# A nanobody on the surface of RuvA

The nanobody covered a patch of RuvA, the bacterial Holliday junction branch migration protein, made up of a proline-bearing loop, a helix with exposed hydrophobic and acidic side chains, and a neighbouring helical region edged by basic residues. All structures and binding outcomes here were estimated by computation, and none was measured.

Target sequence: MNSFIKGALIQKNPANVIVENNGMGYMLRISLSSYDMLPSSGENVTLYTFLSIKNEEVSIYGFSTEKEKALFLKLIEIPKVGPKTALSVFNAMTPGEFENAILIRNSSMIAKARGISKKIAETIILELSGRLSVDGMRITNDAYEALLALGFNQKDIDSVMKEVMETVEDKNDMESIVREALKRLR

Starting nanobody: QVQLQESGGGLVQAGGSLRLSCTTSGLTSNIYLISWFRQAPGEEREFVGAIAVAVDWTDYADSVKGRFTISRDNAKNTFYLQMNSLKTEDTAVYYCAAAEKGKGRGLYYADYWGQGTQVTVSS

Co-folded model of the target and the binder:
């Protein structure tokens, strides 16, 4: 469900904002990634929202972008990942950095987020690898599968893929990704 | 021009305490976070903690939470990292850093960096 609030940004800090709409102030929990994108206090803002009810406590989570909200919603579907933990991902990294960490299976990057163990980070990667709607993600997954079909194991592919993706000129070109990876694999 | 200068590093025994200082100058209204990072030899730079410039807010890496505290003295344009219950794994070069608003960046990003100060924790 797409939910949002539009209004004047009354108050902000890296963890919370207050948005006024028609004389009512709404406190929203936000990530650092969203906070960094907010305008000055007093200006109008549109924030995407998620309502959470837990232990008789009502919380509204806010997001500066639809991408962050979409990733947040995917995260909370994962066992042992609640709204607070999911938000902590975007305290630690941008939505784009999170997508890239999934793409290259960098569980150590994801595990830097508060409340995310290495095991949970690996589960997040497993559950989300094929679900992100980014063309570069699909081509990288295809390149990964091609390398597996050539007989390389996942550990070896993981060890080179970060550098490969930093090196290739066109991340939408599977042949280039595979070629650069093969240069680094034995 | 934003400038950051760390001081207060040194040698300390495990279980001891040390306070680092970050003296700042030229902070513009676009600077919203002051952060501490550390880097051990051969390791990636690691987030330690951050403090918001304009509001009362701090956050810490799990590895230091409860042991390290960030504070500030606005009169001296100085931010502090109080490190208690130090462990040998806390040995690193510690950096003070500042982040500008407007890029949607997380806690692992900063636009301006100090030179670093060495902290060595002996057993």
């Amino acid at each position: 469900m797409n939910s949002f609030i539009k209004g004047a940004l009354i108050q902000k800090n890296p963890a919370n904002v207050i948005v006024e709409n028609n004389g009512m102030g709404y406190m929203l929990r936000i990530s650092l990634s969203s906070y960094d994108m907010l305008p000055s206090s007093g200006e109008n803002v549109t924030l995407y929202t998620f309502l959470s009810i837990k232990n008789e406590e009502v919380s509204i989570y806010g997001f500066s972008t639809e991408k962050e909200k979409a990733l947040f919603l995917k995260l909370i579907e994962i066992p042992k990942v609640g709204p607070k933990t999911a938000l902590s991902v975007f305290n630690a990294m941008t939505p784009g950095e999170f997508e890239n960490a999934i793409l290259i299976r960098n569980s150590s990057m994801i595990a830097k987020a508060r409340g995310i163990s290495k095991k949970i980070a690996e589960t997040i990667i497993l559950e989300l690898s094929g679900r992100l709607s980014v063309d570069g993600m699909r081509i990288t997954n295809d390149a990964y599968e091609a390398l597996l079909a050539l007989g390389f194991n996942q550990k070896d592919i993981d060890s080179v893929m970060k550098e490969v993706m930093e090196t290739v000129e066109d991340k939408n070109d599977m042949e280039s990704i595979v070629r650069e990876a093969l240069k680094r694999l034995r | 021009q934003v400038q950051l200068q760390e001081s207060g590093g040194g040698l300390v025994q495990a279980g001891g305490s040390l306070r680092l200082s970050c003296t700042t100058s030229g902070l513009t209204s676009n600077i919203y976070l002051i952060s501490w990072f550390r880097q051990a030899p051969g390791e990636e730079r690691e987030f330690v903690g951050a403090i918001a410039v304009a509001v009362d807010w701090t956050d810490y890496a799990d590895s230091v939470k409860g042991r390290f505290t960030i504070s500030r003295d606005n009169a001296k344009n100085t931010f502090y990292l109080q490190m208690n219950s130090l462990k040998t794994e806390d040995t690193a070069v510690y950096y003070c850093a500042a982040a500008e608003k407007g890029k949607g960046r997380g806690l692992y990003y900063a636009d301006y960096w100090g030179q670093g100060t060495q902290v060595t924790v002996s057993s």

Numbering runs sequentially along each chain and follows no antibody scheme. In the starting model, the binder's CDR1 loop lay against target Leu32, Tyr35 and Asp36, while CDR2 met target Asn13, Pro14 and Arg114. CDR3 stretched from target Asp36 to Asn91, Ala92 and Lys112. Each variant was compared with its parent, the best design up to that point.

## CDR3 and the target helices

The read on p.Ala99Arg with p.Arg105Phe was a predicted gain in affinity. Binder Arg99 brushed target Leu32 and Asn91, where alanine had made no steady contact. Binder Phe105 rested against target Glu97, whereas the old arginine had only grazed target Asp36 and Thr94. The pose shifted, and binder Lys103 and Gly104 lost their backbone hydrogen bonds to target Asp36. Neither mutation could be credited alone, and both were carried forward.

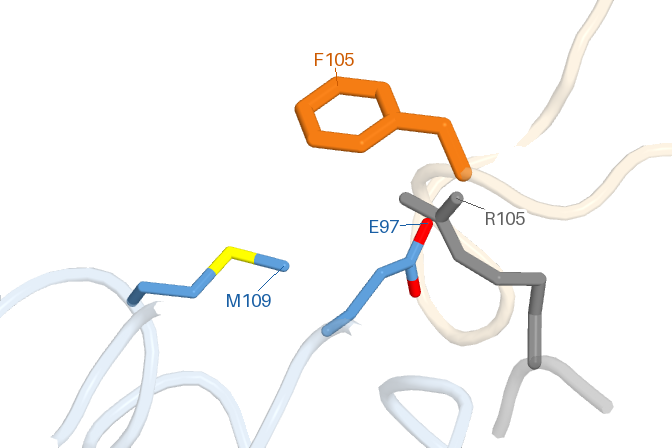
Binder p.Arg105Phe near target Glu97 and Met109, with the old side chain gray, the new one orange and target residues blue. Only one of the repeated predictions is pictured each time, with dashes for its possible hydrogen bonds; the description keeps to bonds found in a majority of the models.

Together, p.Leu107Gly and p.Tyr109Gly greatly strengthened predicted binding. The old residues had only skimmed target Ala92, but each glycine formed a backbone-to-backbone hydrogen bond with it. Binder Phe105 also moved its packing from target Glu97 to Leu32, Asn91 and Ala92. Removing the side chains probably let the main chain approach more closely. This variant became the parent.

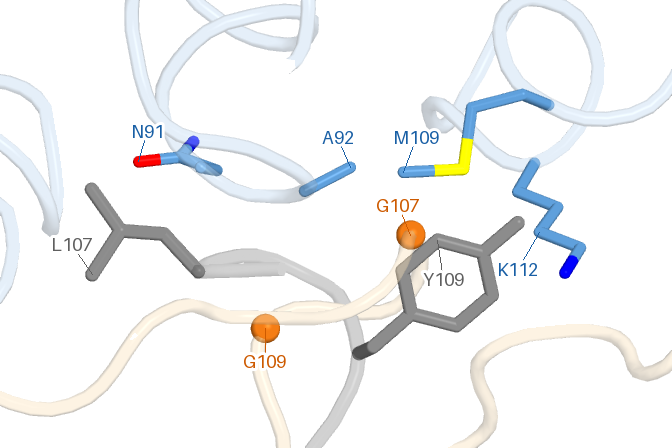
Binder p.Leu107Gly and p.Tyr109Gly beside target Asn91, Ala92, Met109 and Lys112.

## The aromatic residues of CDR1 and CDR2

The p.Tyr32His and p.Trp57Asn variant was predicted to bind far worse and was dropped. Binder His32 still touched target Tyr35 but lost tyrosine's contacts with target Leu32 and Asp36. Binder Asn57 hydrogen-bonded to target Lys12 and Asn13 but no longer covered Pro14 and Ala15, and binder Asp59 lost its salt bridge to target Arg114. The new polar contacts apparently could not replace broad aromatic surfaces.

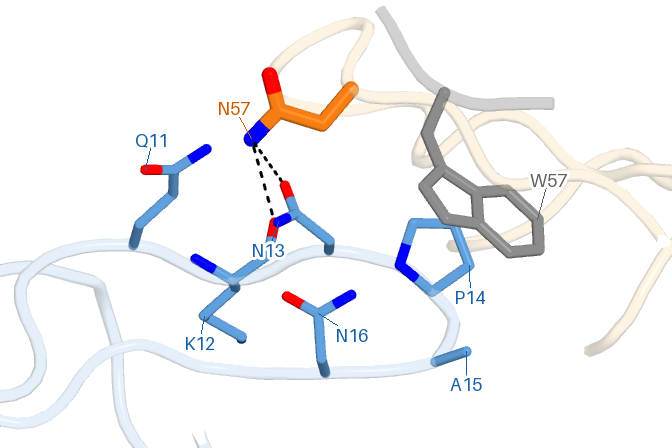
Binder p.Trp57Asn beside target Lys12, Asn13, Pro14 and Ala15.

## Along CDR3 and across to CDR2

Introducing p.Lys103Tyr and p.Tyr108Glu gave looser modelled binding, so the parent stayed. Binder position 103 only grazed target Asp36 with either side chain. Binder Glu108 gained a salt bridge to target Lys112 but lacked the backbone hydrogen bond that tyrosine had made with target Ala92, and binder Phe105 left target Asn91. Pairing the charges seemed insufficient to offset these losses.

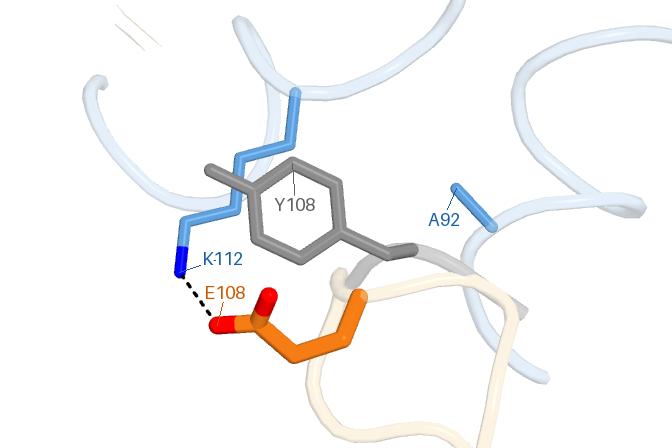
Binder p.Tyr108Glu with target Ala92 and Lys112.

For p.Gly102Val with p.Gly106Ala, the prediction was a large loss in affinity, and both were discarded. The parent's glycines had hydrogen-bonded through their backbones to target Asp36 and Glu97, respectively. The variant could not be placed reliably, leaving its contacts unknown. Glycine allows backbone angles that strain other residues, and the loop may have needed them.

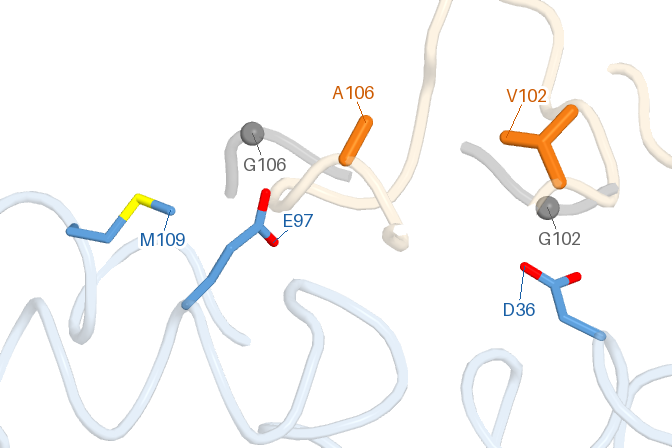
Binder p.Gly102Val and p.Gly106Ala laid onto the parent's pose, near target Asp36, Glu97 and Met109.

The pair p.Val55Ile and p.Gly107Phe sharply weakened computed binding and was set aside. Binder Ile55 pressed more closely on target Asn13 than valine had. Binder Phe107 reached target Lys112 but gave up glycine's backbone bond to target Ala92. Elsewhere, binder Ala52 left target Pro14, and binder Phe105 left target Leu32 and Asn91. The added bulk plausibly disturbed a close backbone fit.

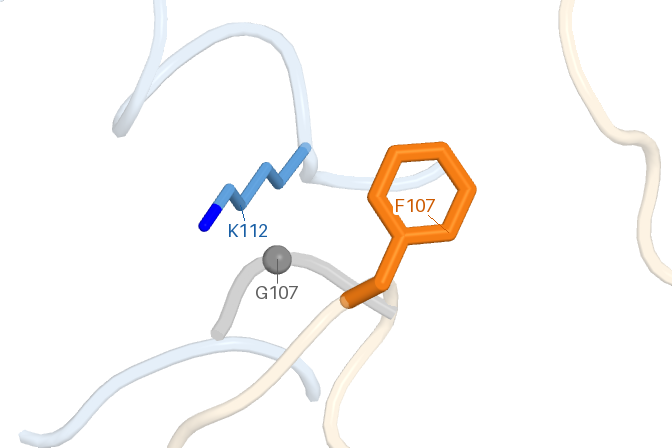
Binder p.Gly107Phe beside target Lys112.

The p.Ala52Val and p.Tyr108Arg variant was rejected, with far poorer expected binding. In the parent, binder Ala52 sat against target Pro14, and binder Tyr108 met target Ala92 and Lys112. No dependable pose emerged for the variant, so crowding at the proline and repulsion between arginine and lysine remained only possible explanations.

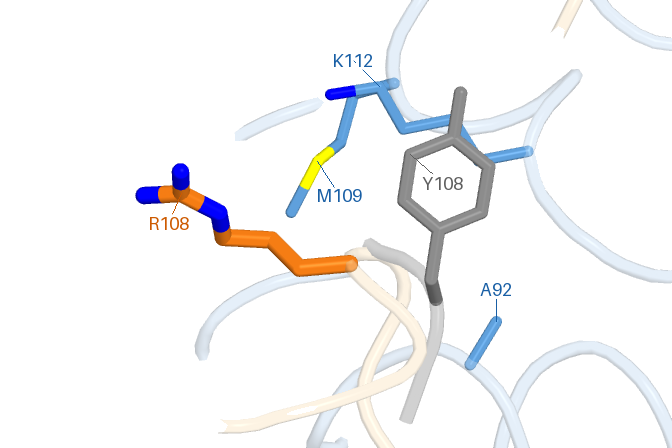
Binder p.Tyr108Arg laid onto the parent's pose, with target Ala92, Met109 and Lys112.

With p.Trp57Tyr and p.Phe105Tyr introduced, predicted binding became much looser, and the parent was retained. Binder Trp57 had spanned target Asn13 to Ala15, while binder Phe105 had nestled among target Leu32, Asn91, Ala92 and Met93. The new complex was too uncertain to interpret. A smaller ring at the first site or a poorly accommodated hydroxyl at the second might have been responsible.

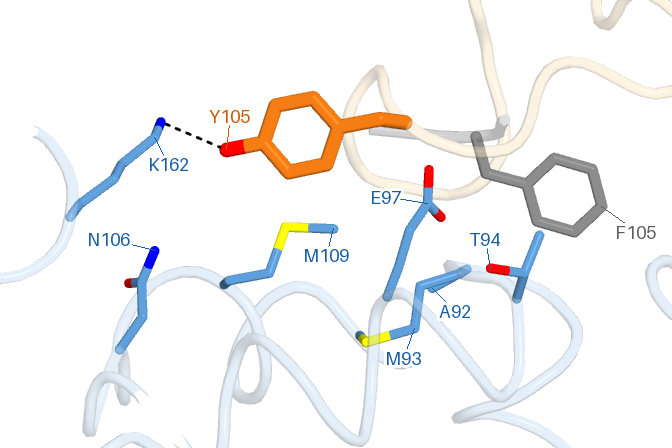
Binder p.Phe105Tyr among target Ala92, Met93, Thr94 and Glu97.

The read on p.Tyr108Leu with p.Gly109Tyr was a large predicted loss in affinity, and neither was kept. Binder Leu108 merely brushed target Ala92 and lacked tyrosine's contact with target Lys112. The restored binder Tyr109 leaned on target Leu32. Both positions lost their backbone bonds to target Ala92, suggesting again that side-chain packing was a poor substitute here.

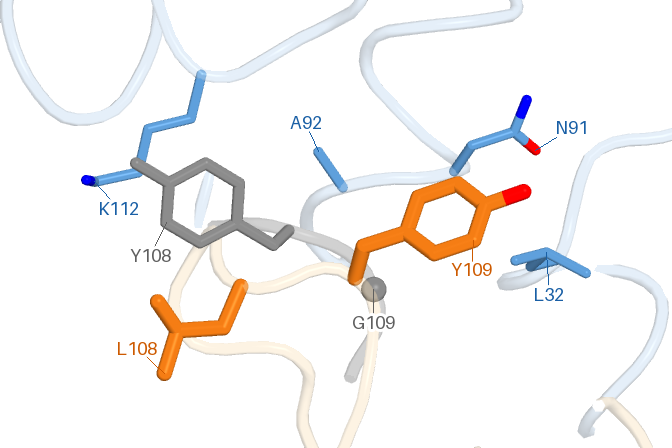
Binder p.Tyr108Leu and p.Gly109Tyr with target Leu32, Asn91, Ala92 and Lys112.

Combining p.Gly102Lys and p.Gly104Val greatly weakened modelled binding, leaving the parent in place. Binder Gly102 had made a backbone hydrogen bond to target Asp36, while binder Gly104 had lightly touched target Thr94 and Glu97. The variant had no trustworthy placement, although restricted loop geometry was again a plausible cause.

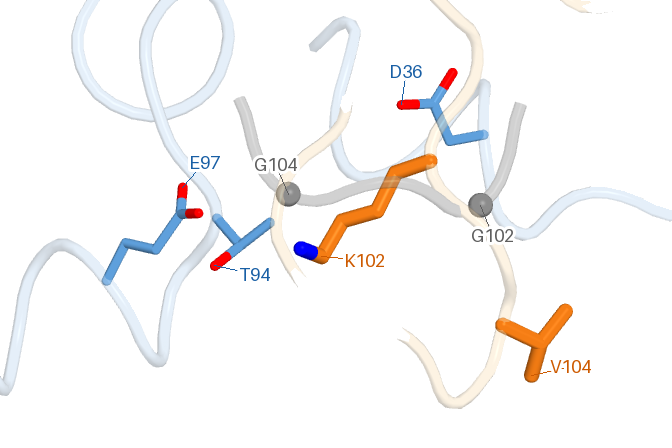
Binder p.Gly102Lys and p.Gly104Val near target Asp36, Thr94 and Glu97.

## The rim and the charged contacts

The p.Ala54Asp and p.Glu100Gln variant was predicted to bind better and became the parent. Binder position 54 made no steady contact before or after, and position 100 only grazed target Asp36 in both forms. Elsewhere, binder Val55 settled against target Asn13 and binder Arg99 against target Leu32, while binder Phe105 lost contacts with target Leu32, Asn91 and Glu97. These mixed, indirect changes did not clearly explain the gain.

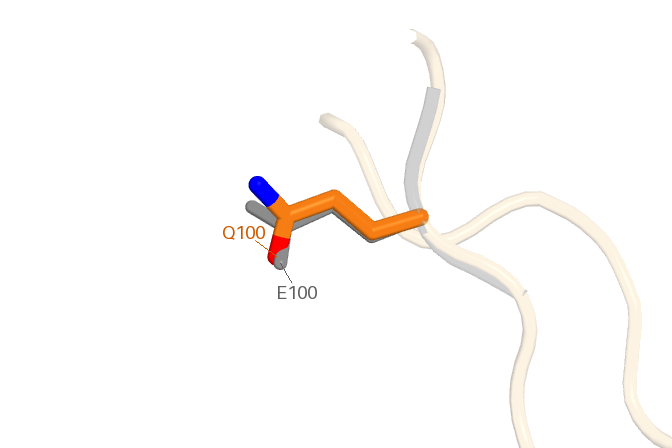
Binder p.Glu100Gln, with no target residue close enough to be drawn.

Introducing p.Asp59Gln and p.Gly109Ala gave much looser computed binding, and the pair was dropped. Neutral binder Gln59 lost aspartate's salt bridge to target Arg114 and only skimmed target Ala15. Binder Tyr60 lost its backbone bond to the same arginine. Binder Ala109 brushed target Leu32 and Asn91 but lacked glycine's bond to Ala92. Either the missing charge or the added methyl group could have been costly.

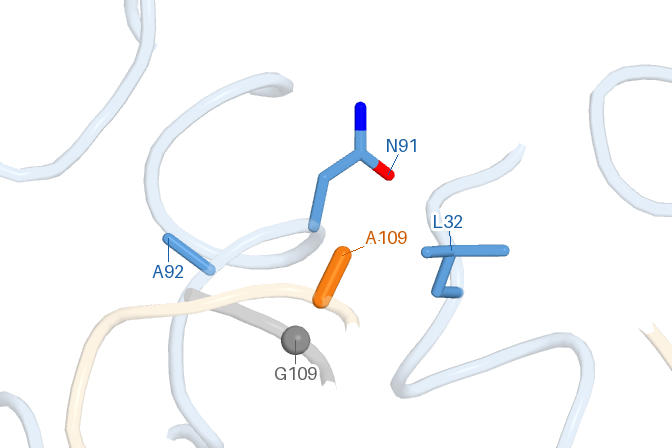
Binder p.Gly109Ala beside target Leu32, Asn91 and Ala92.

## Around target Leu32 and Asp36

For p.Arg99Trp with p.Gly104Arg, the expectation was a steep loss in affinity, so the parent stood. Binder Trp99 still lay against target Leu32 but could not keep arginine's salt bridge to target Asp36. Binder Arg104, replacing a glycine with no steady contact, took up that bridge and touched target Leu32 and Thr94. However, binder Tyr32, Val55 and Lys101 lost contacts with target Asp36, Asn13 and Leu38, respectively. The larger residues may have unsettled the surrounding interface.

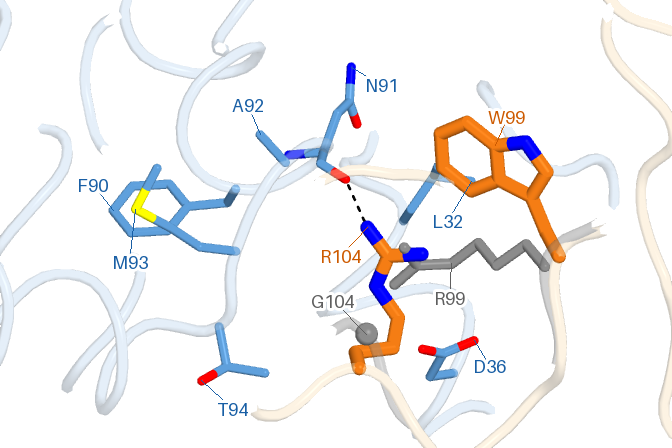
Binder p.Arg99Trp and p.Gly104Arg with target Leu32, Asp36, Asn91 and Thr94.

The mutations p.Gly102Lys and p.Lys103Arg severely weakened predicted binding and were discarded. Binder Lys102, like the glycine before it, only grazed target Asp36, and binder position 103 still made no steady contact. The pose shifted, separating binder Val55 from target Asn13 and breaking the bond between binder Gly109 and target Ala92. A change in loop shape may thus have had effects at a distance.

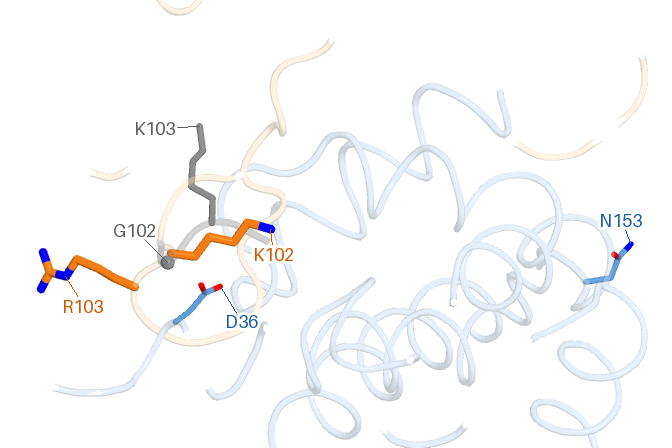
Binder p.Gly102Lys and p.Lys103Arg near target Asp36 and Asn153.

The p.Leu33Tyr and p.Gly109Leu variant bound far worse in the model and was rejected. Binder Tyr33 preserved leucine's contacts with target Pro14 and Leu32. Binder Leu109 reached target Lys112 but lost the backbone bond to target Ala92. Binder Arg99 also lost its salt bridge to target Asp36. This fitted a need for glycine at binder position 109, although that position was never mutated alone.

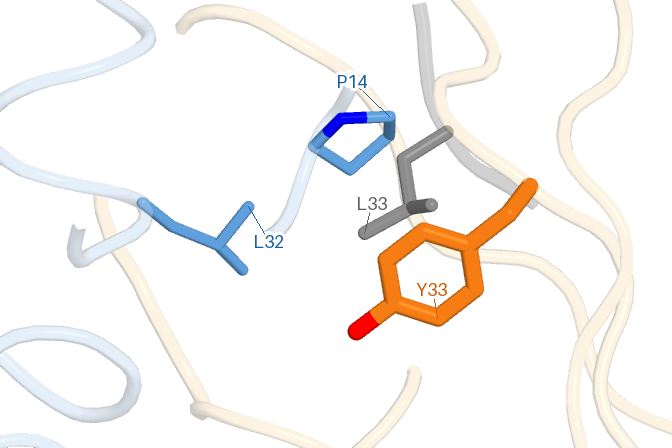
Binder p.Leu33Tyr with target Pro14 and Leu32.

## The whole interface

The best design carried p.Ala54Asp, p.Ala99Arg, p.Glu100Gln, p.Arg105Phe, p.Leu107Gly and p.Tyr109Gly. It was predicted to bind far better than the starting nanobody, with a confidently modelled interface.

Final sequence: QVQLQESGGGLVQAGGSLRLSCTTSGLTSNIYLISWFRQAPGEEREFVGAIAVDVDWTDYADSVKGRFTISRDNAKNTFYLQMNSLKTEDTAVYYCAARQKGKGFGGYGADYWGQGTQVTVSS

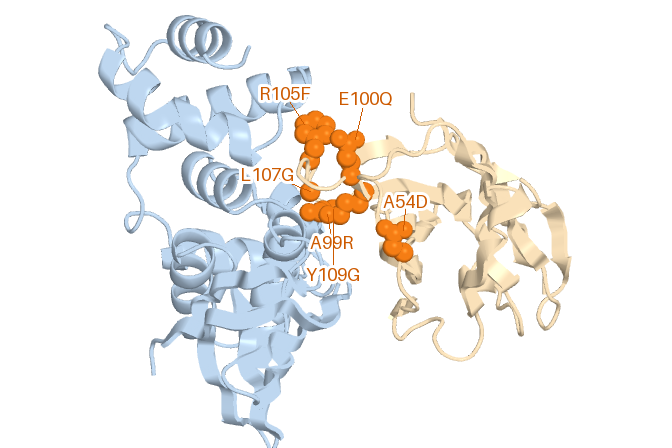
The final complex, with the target pale blue, the binder pale orange and side chains that differ from the start as orange spheres.

The predictions favored a CDR3 that engaged RuvA through its backbone. Binder Gly107 and Gly109 bonded to target Ala92, and binder Gly106 to target Glu97 and Lys112. Around these, they favored broad aromatics: binder Tyr32 on target Tyr35 and Asp36, binder Trp57 across target Asn13 to Ala15, and binder Tyr108 on target Lys112. Aliphatic binder Leu33, Ala52 and Val55 completed the cover of the proline loop. Opposite charges paired binder Asp59 with target Arg114 and binder Arg99 with target Asp36. Binder Asp54, Gln100 and Phe105 arrived with gains but had no firm contacts in the final model.

Because mutations came in pairs, each single-position preference remained an inference. On balance, the predictions argued against adding side chains to the CDR3 glycines at 102, 104, 106, 107 and 109, shrinking the aromatics, or trading a backbone bond to target Ala92 for extra packing or a new salt bridge.